User: The target is a MarR transcriptional regulator from Actinomycetes: MRVTDVDPITRVRQSLQRQVVAAVLGNEKVARAHGLLVTDLQTLHLLVLREDVRTPSQISDATGMPTSTVTKLIDRLETAGYVRRRPDPADRRKTVLELVAESIAPLRVLYGRTDQEFDDLSRQFTDSELDTVARYLDAVSGFYQIDRLRP

The starting minibinder is: MSEAERGMRELFREILREIIRHYMGFLREIEREIREAKAAGDRERAGKLHERAEQYYLQVRYLKRRLGVPDSNPDVLELERMVERVRRAYR

Modelled complex:
């Protein structure tokens, strides 16, 4: 029976919408459960994904949040044990953030998936299919600065 | 402007609208809970509820900026009105 009338472009668009909405609402649920603000958790995810973002100014630039907001956010994350402030050994005046992986790792479980589960899901697709998906998602990410991979 | 670019802008507006719809529900519940907390003399609970409402507003402002949605967007304006209702309930 032919019940699907939605073309592939519309289907992908709707799927992206559902994924983004689910991620934002899931982040809110996890943040609430751990006494964090949603922006705290979003910033943690940014720090995990971007090794080149480790200073307050880099966080401010990447998120668009004012420096005063970023400073308070870093205080909350440090108090909660997710990051530590460290002096940059090469630049005596700069503060860099060090991630505390053992504190961050349990948060991933709360999203209902592990790296192994993600890998197992991905193995249901061919390498060619995964390459196509990766190209598409990269194009989407570059379009509206949703997650700037390169500033 | 390309058709793909127009499609992506529409997608972002739809994403923000759906998130705001959920947050409006949370804010309406927070408004009721603040009124209940104040009636019970529980100032600490009312304050924590107010802080949570402000963080939903902060999140929408953040997302609006990241997604390129203007301040004049009707869904954003509706959220702002709801946040002001919560603020009045707290005062």
């Amino acid at each position: 029976m032919r019940v699907t009338d939605v073309d592939p472009i519309t289907r992908v668009r709707q799927s992206l919408q559902r994924q983004v909405v689910a991620a934002v609402l899931g982040n809110e649920k996890v943040a609430r459960a751990h006494g964090l603000l949603v922006t705290d958790l979003q910033t943690l995810h940014l720090l995990v994904l971007r090794e080149d973002v480790r200073t307050p100014s880099q966080i401010s630039d990447a998120t668009g949040m004012p420096t005063s907001t970023v400073t308070k956010l870093i205080d909350r994350l440090e108090t909660a044990g997710y990051v530590r402030r460290r002096p940059d050994p090469a630049d005596r005046r700069k503060t860099v953030l060090e991630l505390v992986a053992e504190s961050i790792a349990p948060l991933r479980v709360l999203y209902g998936r592990t790296d192994q589960e993600f890998d197992d899901l991905s193995r249901q697709f061919t390498d060619s299919e995964l390459d196509t998906v990766a190209r598409y998602l990269d194009a989407v990410s570059g379009f509206y600065q949703i997650d700037r991979l390169r500033p | 402007m390309s058709e793909a670019e127009r499609g992506m802008r529409e997608l972002f507006r739809e994403i923000l609208r759906e998130i705001i719809r959920h947050y409006m529900g949370f804010l309406r519940e927070i408004e009721r809970e603040i009124r209940e907390a104040k009636a019970a003399g529980d100032r600490e609970r009312a304050g924590k509820l107010h802080e949570r409402a402000e963080q939903y507003y902060l999140q929408v402002r953040y997302l609006k900026r990241r997604l390129g949605v203007p301040d004049s967007n009707p869904d954003v304006l509706e959220l702002e009105r709801m946040v002001e209702r919560v603020r009045r309930a707290y005062r």

How does it sit?

Reply: Two binder helices form the interface. On the first, Met8 and Phe12 meet target Tyr144, while Leu11, Ile15, Glu18, Ile19 and His22 follow the target helix from Arg13 to Leu25. On the second, Tyr56 hydrogen-bonds to target Glu28 and Arg32, and Gln55, Gln59 and Tyr62 rest against target Leu37, Val38 and Gln42. All structures and binding effects here are computed, with none tested by experiment. Each variant is compared with the reference, the best design so far.

User: Binder Glu14 grazes target Gln17. Judge the Glu14 to Lys variant: does binding drop?

Reply: No, predicted binding holds steady, and the reference stays. Lysine also just brushes Gln17, suggesting that charge matters little here.

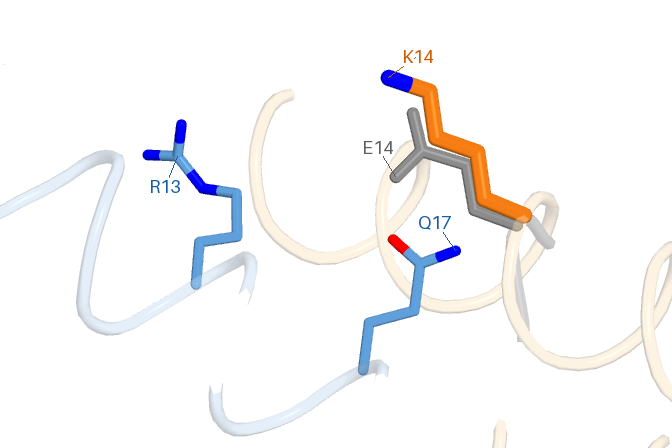
Glu14 to Lys near target Arg13 and Gln17, with the old side chain gray, the new orange and target residues blue. Dashes in these pictures mark polar contacts in a single prediction; the discussion ignores those that don't recur across predictions.

User: Binder Glu5 rests against target Phe143. How would Glu5 to Leu change engagement?

Reply: It weakens predicted engagement. No reliable pose emerges, so contacts cannot explain why.

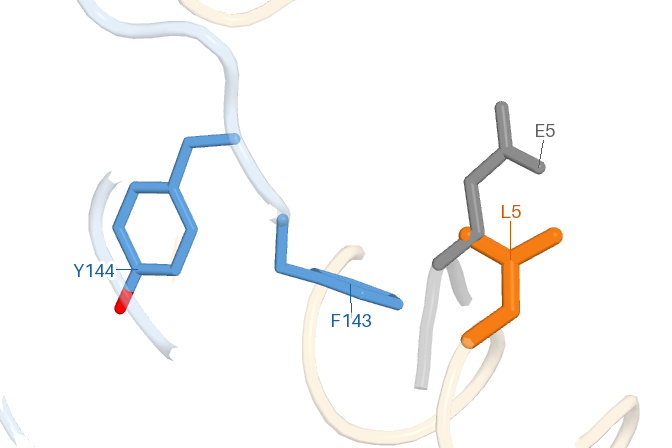
Glu5 to Leu near target Phe143 and Tyr144.

User: Binder Gln59 touches target Val38. What does Gln59 to Asn do to affinity?

Reply: Lowers it, by prediction. The binder's placement becomes uncertain, though the shorter amide may simply lack reach.

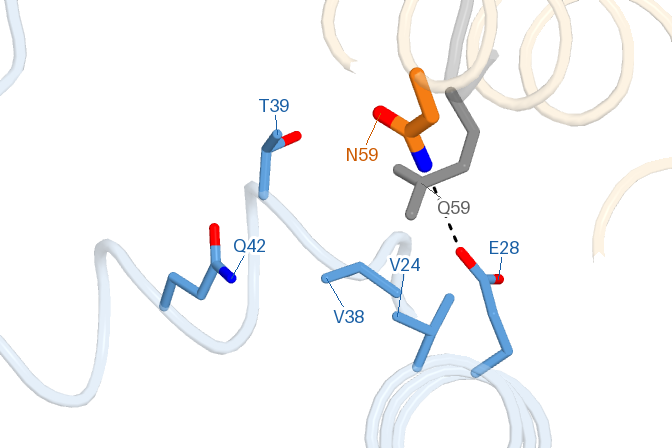
Gln59 to Asn near target Val38, Thr39 and Gln42.

User: Back at the contact with target Phe143, judge binder Glu5 to Val: does binding drop?

Reply: Yes, predicted binding drops, with no dependable pose. Since leucine also loses, this position may prefer a polar side chain.

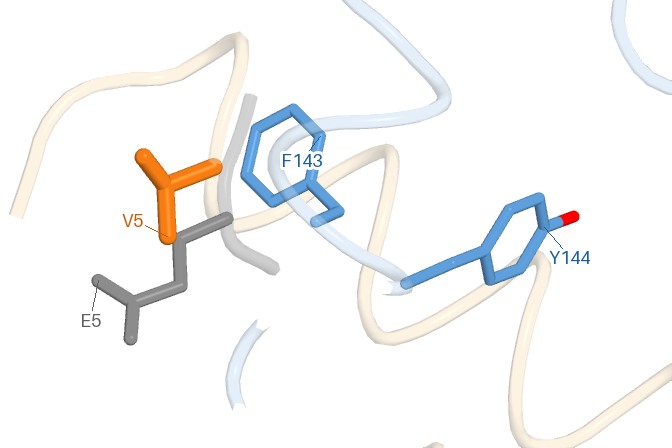
Glu5 to Val near target Phe143 and Tyr144.

User: Binder Tyr23, on the first helix, skims target Val24, Leu25 and Glu28. How would Tyr23 to His change engagement?

Reply: Modelled engagement weakens. The pose is unresolved, so any supporting role for the larger ring is conjecture.

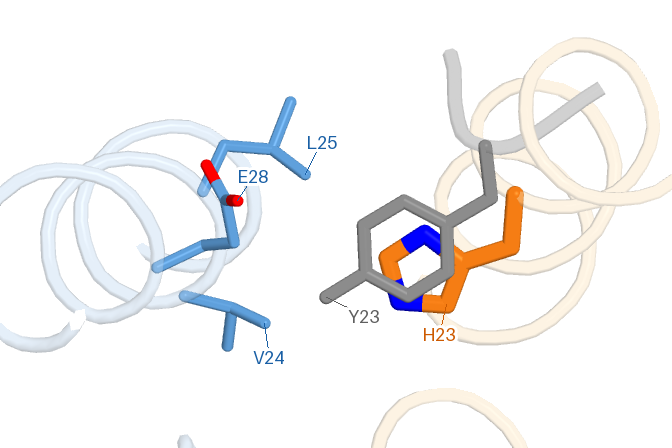
Tyr23 to His near target Val24, Leu25 and Glu28.

User: Binder Leu58, on the second helix, has no lasting target contact. What does Leu58 to Tyr do to affinity?

Reply: It raises predicted affinity greatly, and this variant becomes the reference. Tyrosine lies against target Met65 and Pro66, in a loop, and Thr69, in a helix. The longer aromatic side chain probably covers a patch that leucine cannot reach. Elsewhere, binder Glu18 gains a hydrogen bond to target Gln17.

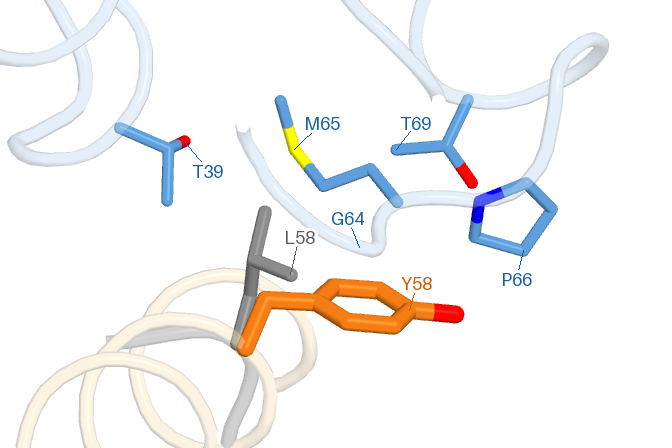
Leu58 to Tyr near target Met65, Pro66 and Thr69, with the old binder laid onto the new pose.

User: Binder Ile15 nestles against target Gln17, Val20 and Val21. Judge Ile15 to Val: does binding drop?

Reply: Yes, it is predicted to drop. Valine keeps those neighbors, but binder Glu18 loses its hydrogen bond to Gln17. With one carbon fewer, valine probably fits this largely nonpolar surface less snugly.

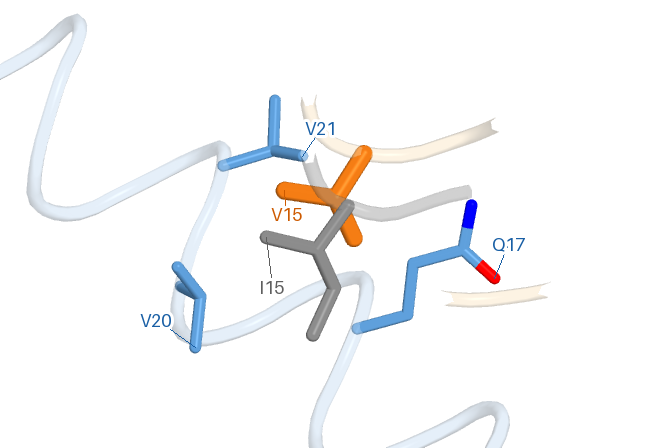
Ile15 to Val near target Gln17, Val20 and Val21.

User: Binder Arg65, on the second helix, forms a salt bridge with target Asp147. How would Arg65 to Tyr change engagement?

Reply: Predicted engagement is about unchanged, so arginine stays. Tyrosine only grazes target Arg148, Leu149 and Arg150, suggesting that the salt bridge is dispensable.

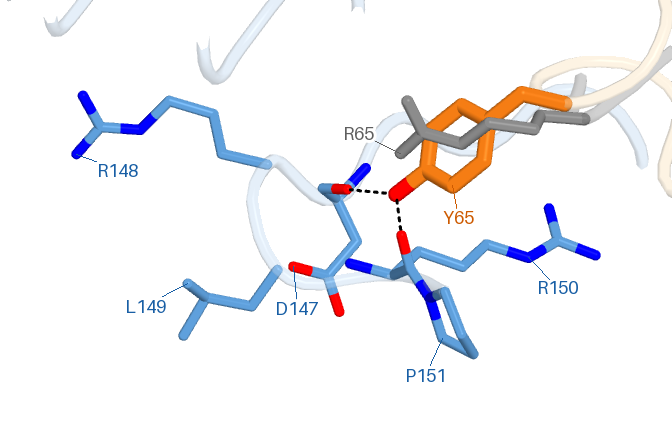
Arg65 to Tyr near target Asp147, Arg148, Leu149 and Arg150.

User: Binder Arg52, on the same helix, touches target Leu37 and sits near the like charge of target Arg32. What does Arg52 to Trp do to affinity?

Reply: Lowers it, in the model. Tryptophan contacts both residues, while binder Phe12 loses contact with target Phe143. The bulky ring may shift the binder enough to outweigh any relief from repulsion.

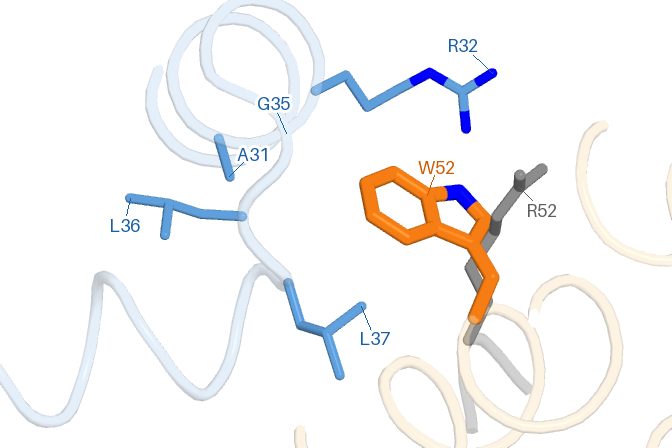
Arg52 to Trp near target Arg32 and Leu37.

User: Binder Arg9, on the first helix, makes no consistent target contact. Judge Arg9 to Asp: does binding drop?

Reply: No, computed binding holds steady, and the reference stands. Aspartate finds no steady partner either, which probably explains the tolerance, although binder Glu18 loses its hydrogen bond to target Gln17.

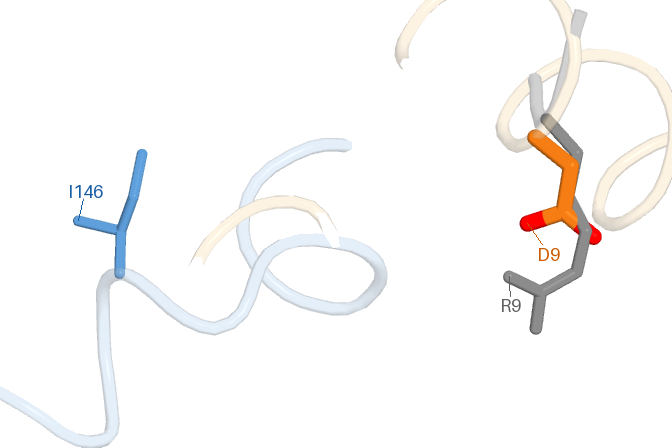
Arg9 to Asp near target Ile146.

User: Binder Gln59 still leans on target Val38. How would Gln59 to His change engagement?

Reply: It strengthens predicted engagement, and His59 joins Tyr58 in the reference. Histidine keeps Val38 and adds target Gln42, while binder Gln55 trades its contacts with Val38 for a hydrogen bond to target Thr39. The ring may span this site better than either amide.

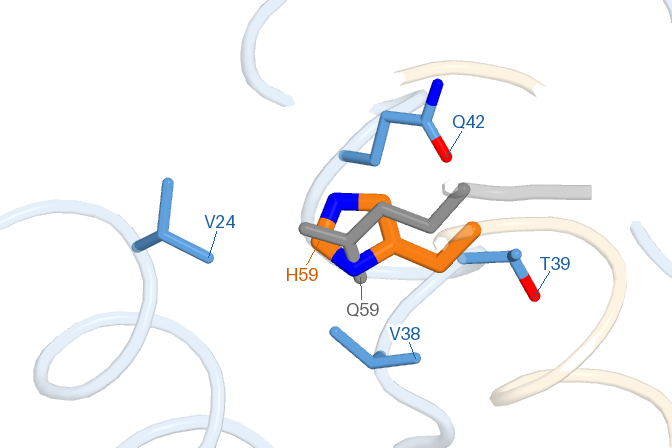
Gln59 to His near target Val38, Thr39 and Gln42.

User: In this reference, binder Arg52 rests on target Leu37. What does Arg52 to Trp do to affinity now?

Reply: Predicted affinity falls again. Tryptophan meets target Arg32 and Leu37, and binder Arg65 gains a hydrogen bond to the backbone of target Asp61. Binder Phe12 again loses target Phe143, consistent with bulk disturbing the fit.

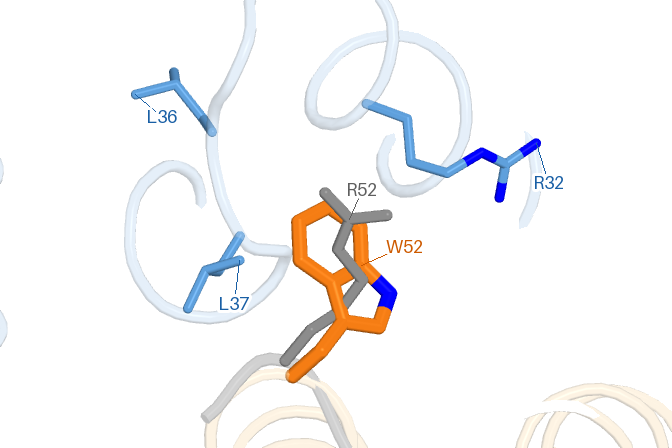
Arg52 to Trp near target Arg32, Leu36 and Leu37.

User: Binder Leu67, late in the second helix, contacts target Tyr144. Judge Leu67 to Phe: does binding drop?

Reply: No, it is expected to hold steady, so leucine stays. Phenylalanine keeps the same partner, and either hydrophobic side chain seems sufficient.

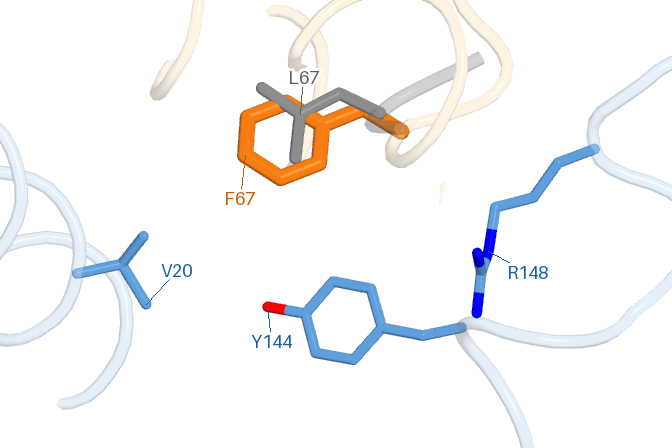
Leu67 to Phe near target Val20, Tyr144 and Arg148.

User: Binder Glu5 now only brushes target Phe143. How would Glu5 to Gln change engagement?

Reply: It leaves modelled engagement about unchanged, and glutamate stays. Glutamine sits more fully against Phe143. Given the earlier leucine and valine results, length and polarity may matter more than charge.

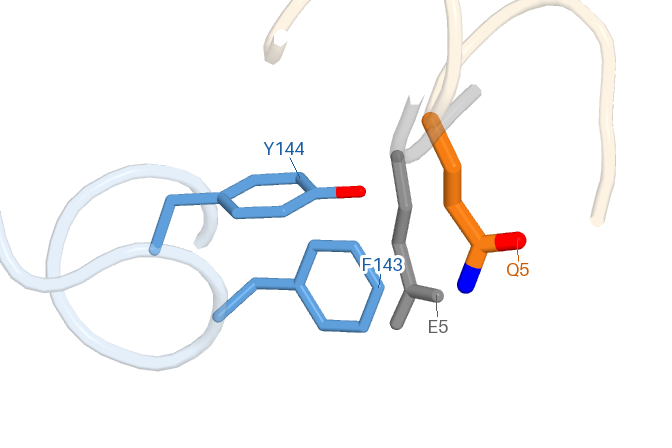
Glu5 to Gln near target Phe143 and Tyr144.

User: Binder Gln55 touches target Leu37 and Thr39, hydrogen-bonding to the latter. What does Gln55 to Ser do to affinity?

Reply: Raises it, by prediction, and Ser55 enters the reference. Serine keeps both neighbors without the hydrogen bond, so contacts alone do not explain the gain. A smaller residue may ease crowding.

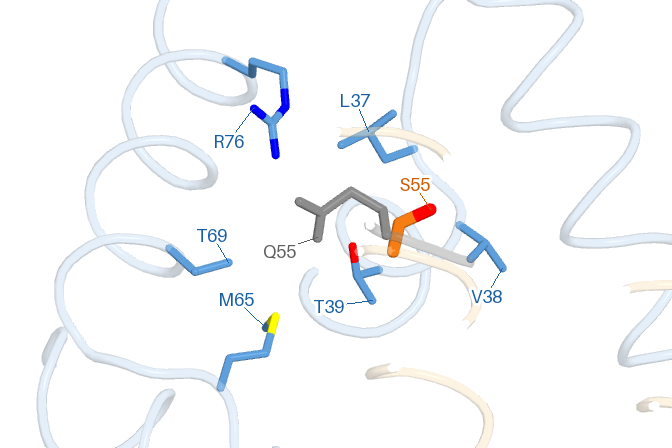
Gln55 to Ser near target Leu37, Val38 and Thr39.

User: Binder Phe26, on the first helix, lies against target Glu28. Judge Phe26 to Tyr: does binding drop?

Reply: No, predicted binding holds steady, and phenylalanine stays. Tyrosine keeps that contact, while binder Leu11 loses target Arg13. The added hydroxyl appears to offer little.

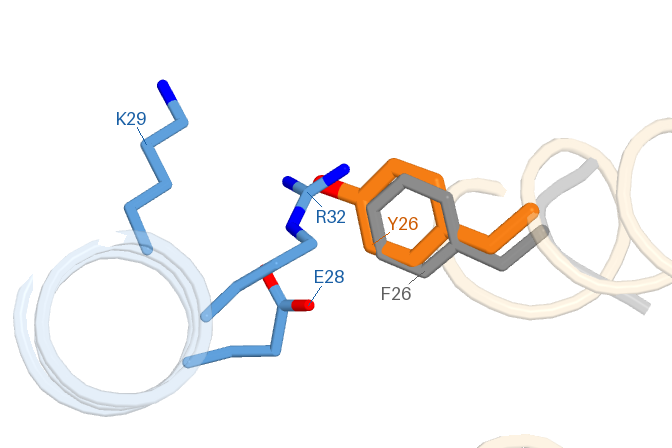
Phe26 to Tyr near target Glu28, Lys29 and Arg32.

User: Which design ranks highest overall?

Reply: The one with the substitutions Leu58 to Tyr, Gln59 to His and Gln55 to Ser. It is predicted to bind far better than the start, with a confidently modelled interface.

Its sequence is: MSEAERGMRELFREILREIIRHYMGFLREIEREIREAKAAGDRERAGKLHERAESYYYHVRYLKRRLGVPDSNPDVLELERMVERVRRAYR

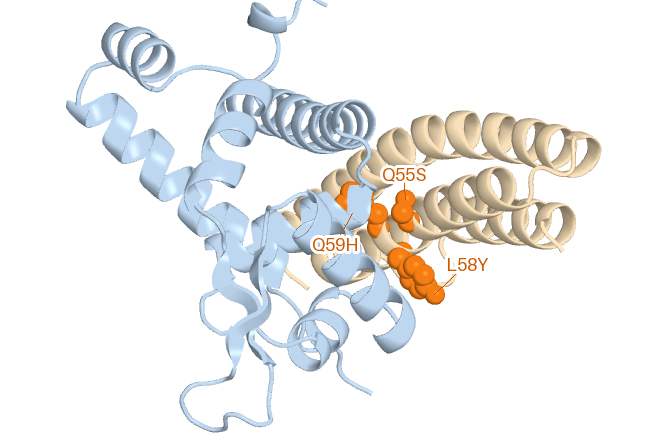
The final complex, with the target pale blue, the binder pale orange and side chains that differ from the start as orange spheres.

User: What does this target want from a binder?

Reply: On the binder's second helix, the predictions favor tyrosine at 58 above all, reaching target Met65, Pro66 and Thr69. They also favor histidine at 59 against target Val38 and Gln42, and a small serine at 55 beside target Leu37 and Thr39. On the first helix, they favor isoleucine at 15 against target Gln17 and Val20, tyrosine at 23 and a long polar residue at 5.

Binder Met8, Phe12 and Leu67 give nonpolar cover to the target's Phe143 and Tyr144 patch, Leu11 and Ile19 line the helix bearing target Val20, and binder Tyr56 hydrogen-bonds to target Glu28. Of these, only position 67 is varied, so support for the rest is structural.

The predictions argue against shortening binder Ile15 to valine, and against asparagine at 59, histidine at 23, tryptophan at 52, and leucine or valine at 5. Reversing the charge at 9 or 14, or giving up the salt bridge at 65, makes little predicted difference.